The binder covers a patch of mixed character on its target: a helical stretch carrying both greasy and charged side chains, flanked by two loops that contribute aromatic, acidic and basic groups. The target is a DUF732 domain-containing protein from Mycolicibacterium anyangense, and the binder is an antibody Fv with a heavy and a light chain. All structures and binding outcomes here are computed; none is measured.

Target sequence: MAVGLMLGFRAAPAEAVEAWECDIMMPAADRIETALNMVSPNGTPFYVAGQLRNALSPLYGLTAPTSVDLRIRSVLVAADIDNSDPYRPASPEQLATDLATARQDLAAVRADCAP
Starting binder, heavy then light: VH: QVQLVQSGAEVKKPGSSVKVSCKASGGTFSRHPIGWVRQAPGQGLEWVGSVLANNGAANYARKFQGRVTITADKSSNIAYMELTSLRFEDTAVYYCARNIRGFQDPILIFLLLDFGVWGQGTTVTVSS VL: QSALTQPPSASGSPGQSVTISCTGTYNNVTKAHLFSWYQQHAGKVPKLMIFEDDVRPSGVPDRFSGSKSGNTASLTVSGLQAEDEADYYCSSGDLSEKAYVFGGGTKLTVL

Structure prediction before any mutation:
């Protein structure tokens, strides 16, 4: 047992999210989740897109990769809801796919910030 | 339909500066990132930087940091790219382009870009 | 240096399919690395052909398709026509470099 040789020859893990970032990310994640839960296969009110976009503003400029993933997917979900992207045809299938991905990204943010 | 019209060709000496303008007509770009992409003769596309007119957030490729300033005036729908300390290798066609999607998150002005509308290009020639 | 690697050239005969690859090395930090493809004919401005890996903008023919596997994006042009002869660029955002990145381009020749 003479060697304290590290097993750190593998790729380094992703940098941990700072506590101050989590203080911003977790309340925003709660608001994002509330908006995502308003998405309905029977039609989603257009104001839900606005609520989702508003929930993102506290996250602006954060660089934690899980928050970046969530913000990108949330922008796509909002565009799916109100059909605001003239180059991207809205469809129920696109919204369902983006919503599922957004929920995965939300879970990743919560996992990064778990005590 | 949004169209982007750029200022005319420029011939500049090494060490000088150039400022290229890009005016949107038939729509607005205040919530849509405006990017600047250059192409040297016989070369590929190279992103210079992007700006959000609504909040003034801008981001530049590392090689241009310190030499480029990208701004936008949302009231006039004009974006600008100024490149200083010009070198011979800055000779290129400079395009402005508008992102298909609007957003306000400054990190997305380099992460979520898809340029759907392009200006006609401005040729900048650096020559002594 | 480019974080996106494309073959410098590709070719096919009319009616055949051609696939152009684009491999990234710097977008592994986020799962949201979305690829786009631009077409540029000689002397013309670039045109967006594919975004979000596989989405076609309105007005782009359905013989153009995109896909992604891992860090490799692919543009497939089926039913190749003479007018498809152009340069093709992939692109993606790079969080670690805080940059939008283009690949080096692929010159597609129709034989």

Residues are numbered sequentially along each chain, not by an antibody scheme. On the target, Pro65, Val68, Ile72, Val75 and Leu76 offer hydrophobic surface, with Asp69, Arg71 and Arg73 among them. The loops add Tyr60 to Thr63 on one side and Asp85 to Pro89 on the other. In the starting model, the long heavy CDR-H3 reaches both loops and the helical surface, while the light chain covers Pro65, Asp69 and the area around Tyr87 and Arg88.

Each mutant below is built on the parent, meaning the best design so far. Try guessing before reading each answer.

## Trial 1: light Ala32Glu

What happens when a small, neutral residue in CDR-L1 becomes a longer, acidic one?

Prediction: the mutant comes out ahead and becomes the new parent. Light Ala32 makes a backbone hydrogen bond to target Asp69 and touches Asp69 and Ile72. Glu32 keeps all of this and adds a salt bridge with target Arg73, although it also sits near the like charge of target Asp105. The new charge pairing probably accounts for the gain.

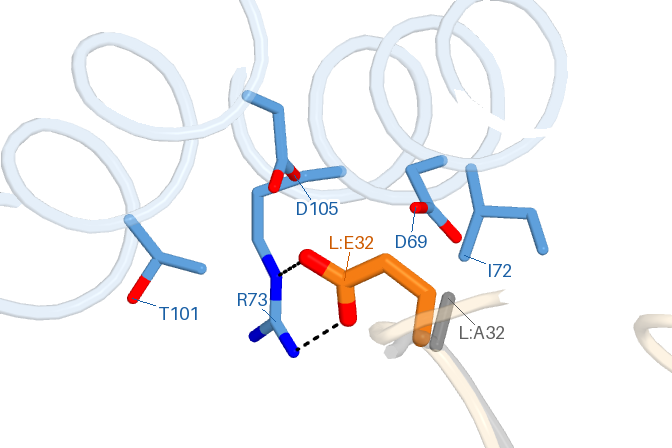
Light Ala32Glu beside target Asp69, Ile72, Arg73 and Asp105, with the old side chain in gray, the new one in orange and the target's residues in blue. Each close-up shows one of several predicted models, with close polar atoms joined by dashes; the text follows the consensus of the predictions, so the two can differ.

## Trial 2: heavy Phe115Met / light Phe51Tyr

What do two changes to aromatic residues do together, one in CDR-H3 and one in the light framework?

Prediction: this pair is predicted to strengthen binding, and both mutations are carried forward. Heavy residue 115 has no lasting target contact before or after. Light Phe51 lies against target Tyr87 and Arg88; Tyr51 stays on Tyr87, leaves Arg88, and gains contact and a hydrogen bond with Asp85. The added hydroxyl plausibly helps, but the pair is not separated.

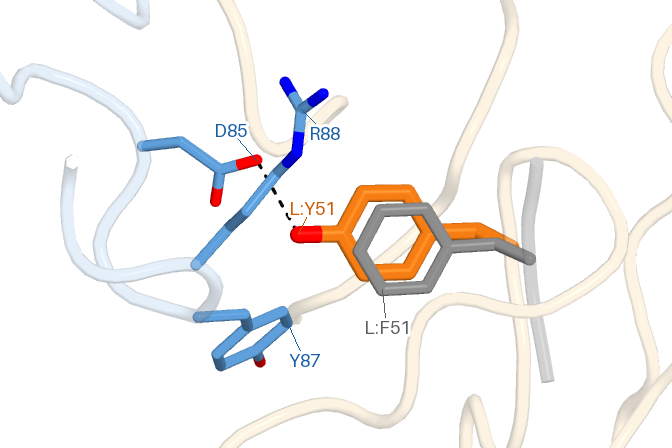
Light Phe51Tyr near target Asp85, Tyr87 and Arg88.

## Trial 3: light Glu52Asp / light Leu95Ser

Can the light chain afford a shorter acid in CDR-L2 and a small polar residue in CDR-L3?

Prediction: the mutant is inferior by the score, so the parent stays. Asp52 keeps the salt bridge that Glu52 makes with target Arg88 but loses contact with Leu76. Leu95 rests on target Pro65 and Val68, whereas Ser95 holds neither. Heavy Gly116 also loses its backbone hydrogen bond to Tyr87. Reduced hydrophobic contact may contribute, though neither mutation can be blamed alone.

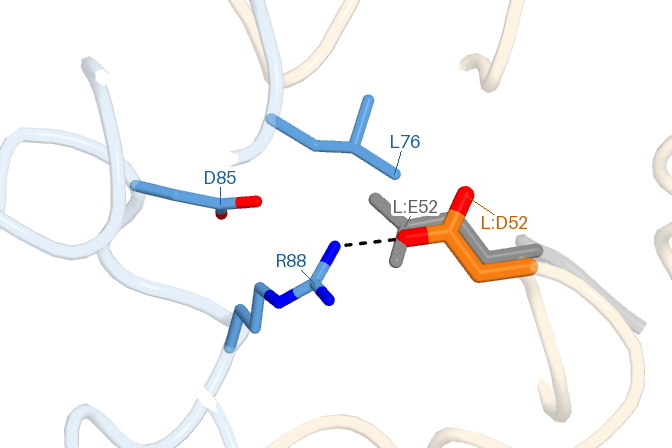
Light Glu52Asp near target Leu76, Asp85 and Arg88.

## Trial 4: light Val29Pro

Does CDR-L1 accept a proline in place of valine?

Prediction: binding is expected to stay about level, and the parent is kept. Both residues lie against target Pro65, and neighboring light Thr30 additionally reaches Val68. One compact nonpolar side chain replaces another, which fits the lack of change.

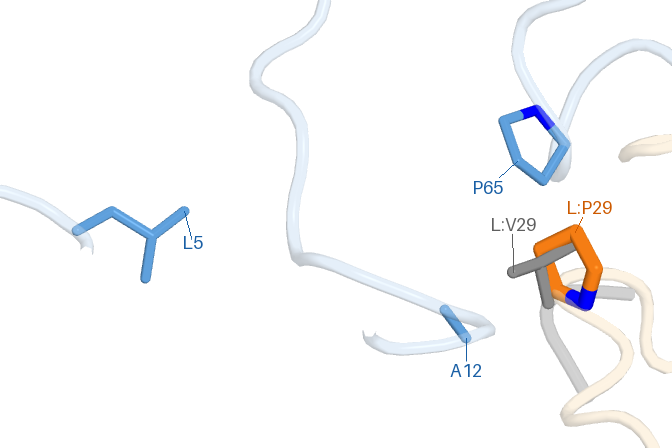
Light Val29Pro near target Pro65.

## Trial 5: light Leu95Phe

What if the CDR-L3 leucine becomes a larger, aromatic residue?

Prediction: the score hardly moves, and the parent is unchanged. Phe95 covers the same target residues as Leu95, Pro65 and Val68. Both side chains are hydrophobic, so this surface appears to accept either.

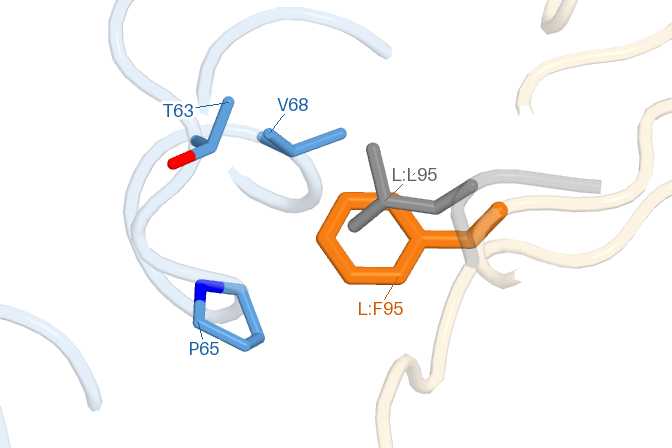
Light Leu95Phe over target Pro65 and Val68, with Thr63 nearby.

## Trial 6: light Val29Lys / light Glu32Ser

How does CDR-L1 fare with a positive charge at 29 and a small polar residue at 32?

Prediction: the pair is predicted to weaken binding, and the parent stays. Lys29 still touches target Pro65. Ser32 keeps the backbone hydrogen bond to Asp69 and adds one from its side chain, but the contact and salt bridge that Glu32 has with Arg73 disappear. That lost charge pairing may matter, though the two mutations are not tested apart.

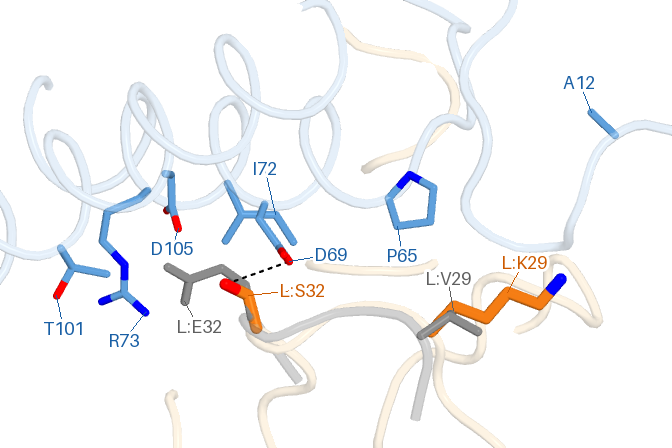
Light Val29Lys and Glu32Ser near target Pro65, Asp69, Ile72 and Arg73.

## Trial 7: heavy Arg101Trp

Can a large aromatic residue replace an arginine in CDR-H3?

Prediction: the mutant falls far behind, and the parent is retained. Arg101 contacts target Leu76 and forms a salt bridge with Asp85, despite the nearby like charge of Arg88. The model gives no reliable placement for the mutant, so its new contacts cannot be read. Neutral Trp cannot replace the salt bridge, a possible part of the loss.

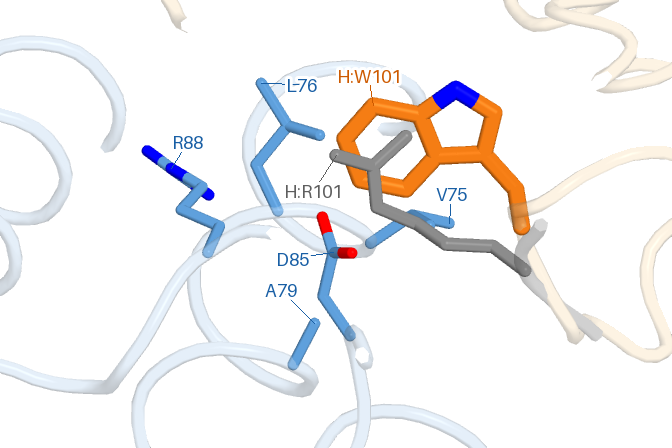
Heavy Arg101Trp laid onto the earlier design's pose, near target Leu76, Asp85 and Arg88.

## Trial 8: heavy Leu108Ile

Does it matter which of two equally greasy isomers sits at this CDR-H3 position?

Prediction: it does, with the mutant coming out behind and the parent staying. Ile108 still rests on target Ile72, as Leu108 does. The losses are at its neighbors: heavy Arg101 leaves Leu76 and heavy Leu112 leaves Val75. Since hydrophobicity barely differs, side-chain shape is the likelier cause.

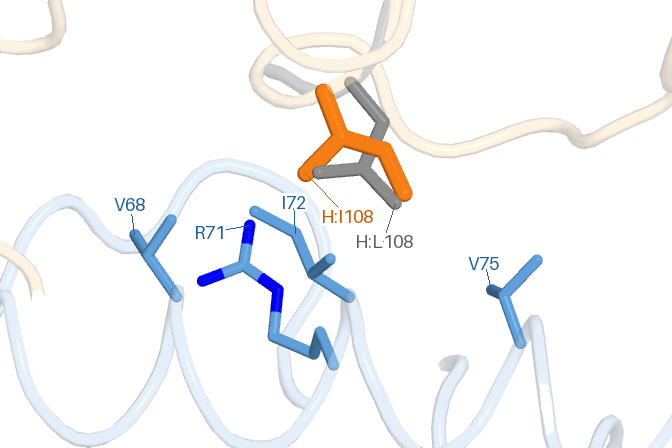
Heavy Leu108Ile near target Ile72 and Val75.

## Trial 9: heavy Gly102Asn

What does a polar side chain do where CDR-H3 has a glycine?

Prediction: no real change is expected, and the parent remains. Gly102 has no lasting target contact, and Asn102 only grazes target Arg53 and Val75. Around it, heavy Leu108 gains contact with Arg71, while heavy Arg101 loses its salt bridge with Asp85. The contacts do not show why the score holds level.

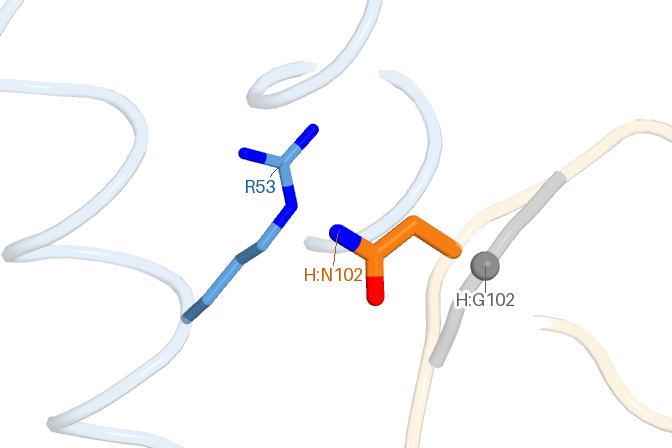
Heavy Gly102Asn near target Arg53.

## Trial 10: heavy Ile100Met

Is a longer, more flexible hydrophobic residue useful near the start of CDR-H3?

Prediction: the mutant is inferior by the score, and the parent stays. Met100 touches target Tyr87 just as Ile100 does. Nearby, however, heavy Gly116 loses its backbone hydrogen bond to Tyr87, and light Tyr51 moves its contact from Tyr87 to Arg88. Heavy Arg101 gains contact with Asp85. Weaker engagement of Tyr87 may explain the drop.

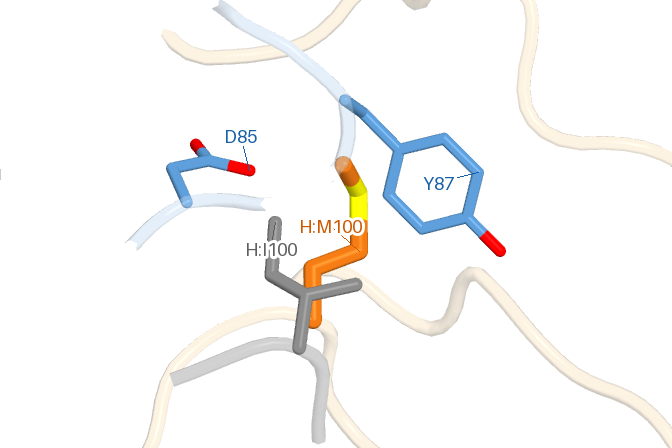
Heavy Ile100Met near target Asp85 and Tyr87.

## Trial 11: heavy Asp105Tyr / heavy Gly116Arg

Can CDR-H3 trade an acid for an aromatic residue, and a glycine for a long basic one?

Prediction: binding is predicted to weaken greatly, so neither mutation is kept. In the parent, Asp105 touches target Tyr60 and forms a salt bridge with Arg71, while Gly116 makes a backbone hydrogen bond to Tyr87. No dependable model of the bound mutant emerges. Tyr105 cannot supply the lost negative charge, but the share of each mutation is unknown.

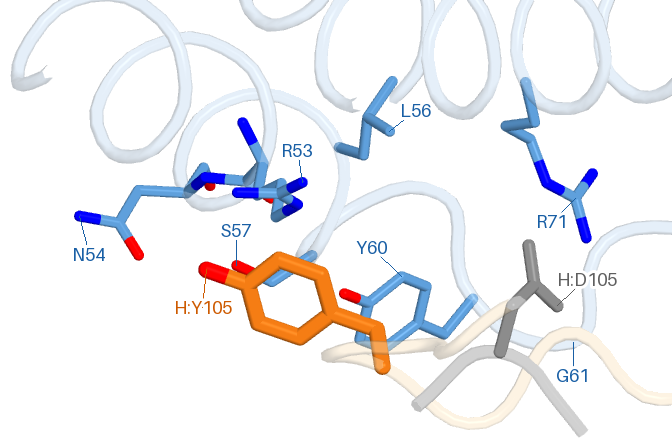
Heavy Asp105Tyr laid onto the earlier design's pose, near target Tyr60, Gly61 and Arg71.

## Trial 12: heavy Phe103Trp / heavy Asp105Glu / heavy Gly116Ala / light Leu95Arg

What follows from three CDR-H3 changes, each fairly conservative, plus a charged residue in CDR-L3?

Prediction: the combination lands far behind, and the parent stands. The parent's Phe103 lies on target Val75, Asp105 pairs with Arg71, Gly116 bonds through its backbone to Tyr87, and Leu95 covers Pro65 and Val68. The mutant's own contacts cannot be trusted. Placing a charge at hydrophobic Leu95 is one plausible problem among four untested ones.

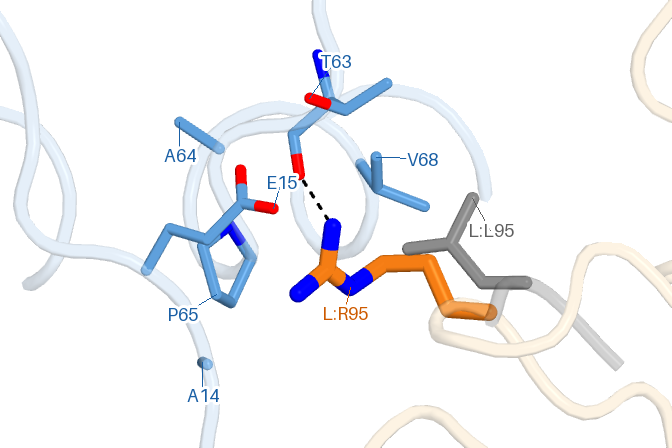
Light Leu95Arg near target Pro65 and Val68.

## Trial 13: light Tyr51Arg / light Lys98Ser

Can arginine take over from tyrosine at light 51 while Lys98 in CDR-L3 is shortened to serine?

Prediction: the mutant is far inferior by the score, and the parent is kept. Arg51 forms a side-chain hydrogen bond to the backbone of target Tyr87, but Tyr51's contacts with Asp85 and Tyr87 and its hydrogen bond to Asp85 are gone. Lys98 only brushes Thr63, and Ser98 has no lasting contact. The binder also settles differently: heavy Arg101, Phe103 and Gln104 lose contacts with Leu76, Val75 and Tyr60, while heavy Asp105, Ile107 and Leu108 find new ones on Val75 and Arg71. Losing the aromatic ring may contribute.

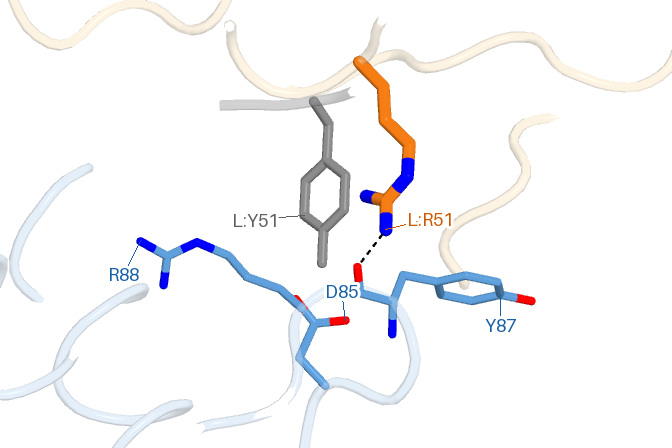
Light Tyr51Arg near target Asp85, Tyr87 and Arg88.

## Trial 14: heavy Ile100Gly / heavy Asp114Ser / light Val29Pro / light Glu32Met

What if CDR-H3 gives up a hydrophobic side chain and an acid while CDR-L1 changes at two positions?

Prediction: the mutant comes out ahead, and all four mutations enter the new parent. The binder shifts on the target. Ile100's side-chain contact with target Tyr87 gives way to a backbone hydrogen bond from Gly100, and Ser114 adds another. Heavy Asp105 gains a side-chain hydrogen bond to the backbone of Gly61, heavy Arg101 touches Asp85, and light His33 reaches Ile72. In exchange, Pro29 and Met32 make no lasting contact, so Glu32's salt bridge with Arg73 is lost, as are light Lys31's backbone hydrogen bond to Asp69 and light Glu52's salt bridge with Arg88. The new polar contacts around CDR-H3 may outweigh these losses, but no single mutation earns the credit.

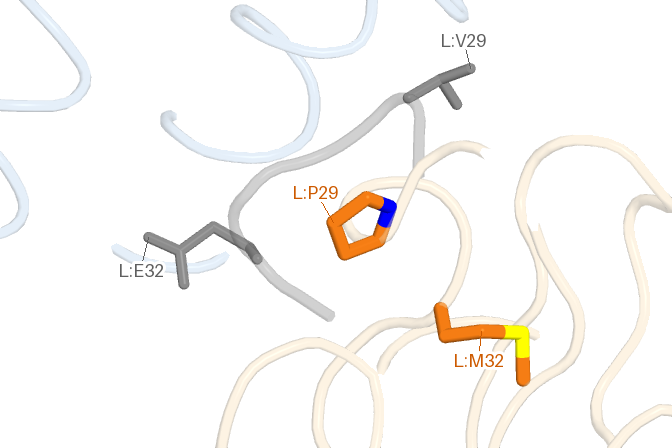
Light Val29Pro and Glu32Met, with the old binder laid onto the new pose and no target residue close enough to be drawn.

## Trial 15: heavy Leu108Ile / light Tyr51His

How does the new parent respond to isoleucine at heavy 108 and histidine at light 51?

Prediction: this pair is predicted to weaken binding severely, and the parent remains. Ile108 loses the contact Leu108 has with target Ile72. His51 stays on Tyr87 and forms a side-chain hydrogen bond to its backbone, but gives up Asp85. The hydrogen bonds from heavy Gly100 and Ser114 to Tyr87, and from heavy Asp105 to Gly61, also vanish. Light Glu52 regains its salt bridge with Arg88, evidently without compensating. The combined loss of hydrophobic and polar contacts fits the result.

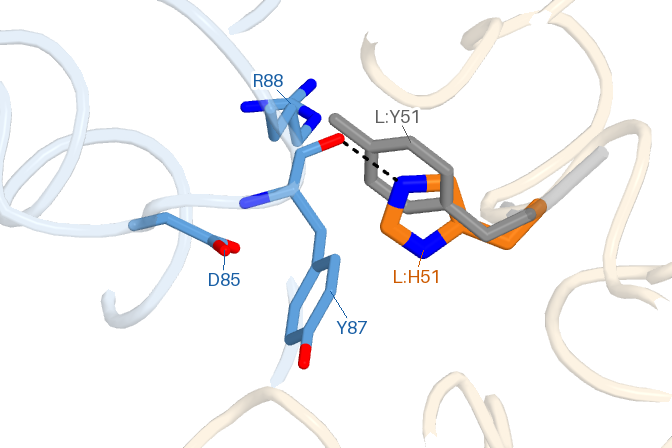
Light Tyr51His near target Asp85, Tyr87 and Arg88.

## Trial 16: heavy Gly100Leu / heavy Gln104Ser / heavy Asp105Met / heavy Val117Trp

Can CDR-H3 take two larger hydrophobic residues, a shortened polar one, and a methionine in place of its acid?

Prediction: the mutant drops far behind, and the parent is unchanged. In the parent, Gly100 makes a backbone hydrogen bond to target Tyr87, Gln104 lies on Tyr60, Asp105 pairs with Arg71 and bonds to Gly61, and Val117 only skims Tyr87. The mutant has no trustworthy bound model. Met105 cannot carry the acid's charge, a likely but unisolated part of the loss.

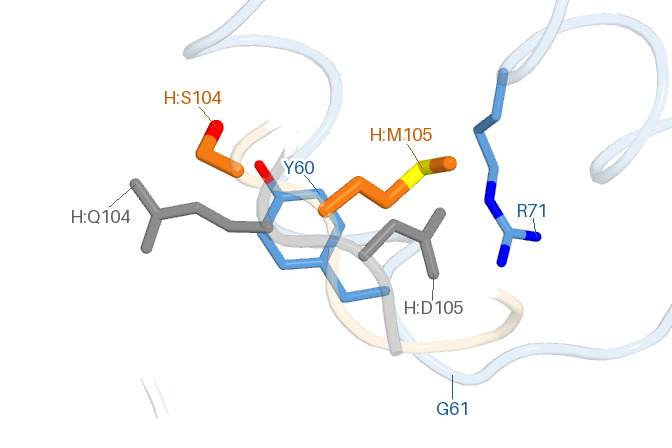
Heavy Gln104Ser and Asp105Met laid onto the earlier design's pose, near target Tyr60, Gly61 and Arg71.

## The design that leads

The best design overall is the mutant from trial 14, predicted to be far superior to the starting binder. It differs from the start by heavy Ile100Gly, Asp114Ser and Phe115Met, and by light Val29Pro, Ala32Met and Phe51Tyr.

Final binder, heavy then light: VH: QVQLVQSGAEVKKPGSSVKVSCKASGGTFSRHPIGWVRQAPGQGLEWVGSVLANNGAANYARKFQGRVTITADKSSNIAYMELTSLRFEDTAVYYCARNGRGFQDPILIFLLLSMGVWGQGTTVTVSS VL: QSALTQPPSASGSPGQSVTISCTGTYNNPTKMHLFSWYQQHAGKVPKLMIYEDDVRPSGVPDRFSGSKSGNTASLTVSGLQAEDEADYYCSSGDLSEKAYVFGGGTKLTVL

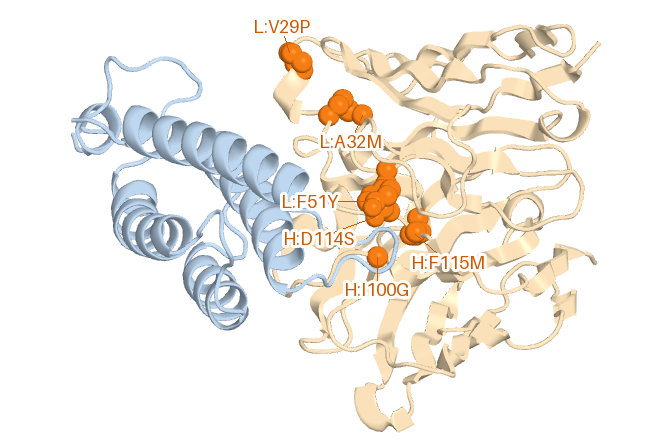
The whole final complex, with the target in pale blue, the binder in pale orange, and the side chains that differ from the start as orange spheres.

## What this target wants from a binder

The predictions favor a CDR-H3 that combines charge, grease and close backbone contact. Heavy Arg101 faces target Asp85, and its replacement by Trp scores far worse; yet trial 9 loses that salt bridge without penalty, so the bridge alone may not explain Arg101's value. Heavy 105 appears to want aspartate, opposite Arg71 and Tyr60: every mutant that changes it falls far behind, though always alongside other mutations. Heavy 108 favors leucine over isoleucine, which loses alone and in a pair.

Near target Tyr87, small residues and backbone hydrogen bonds look useful. Glycine at heavy 100 belongs to the best design, methionine there scores worse alone, and leucine appears in a failed combination. Heavy Gly116 is also best left alone, with the same caution about combined mutations.

On the light chain, tyrosine at 51 suits Asp85 and Tyr87, while the mutants carrying arginine or histidine there fall far behind. Position 95 needs a hydrophobic side chain over Pro65 and Val68: leucine and phenylalanine score alike, and the mutants with serine or arginine do worse. Glutamate at 52 looks preferable to aspartate, with less certainty.

CDR-L1 is more forgiving. Proline replaces valine at 29 without cost, and glutamate at 32 helps in the first pose, yet the best design carries methionine there with no lasting contact. What to avoid, then, is removing the CDR-H3 charges, putting charge on the greasy patch, or assuming that a contact valued in one pose stays essential in another.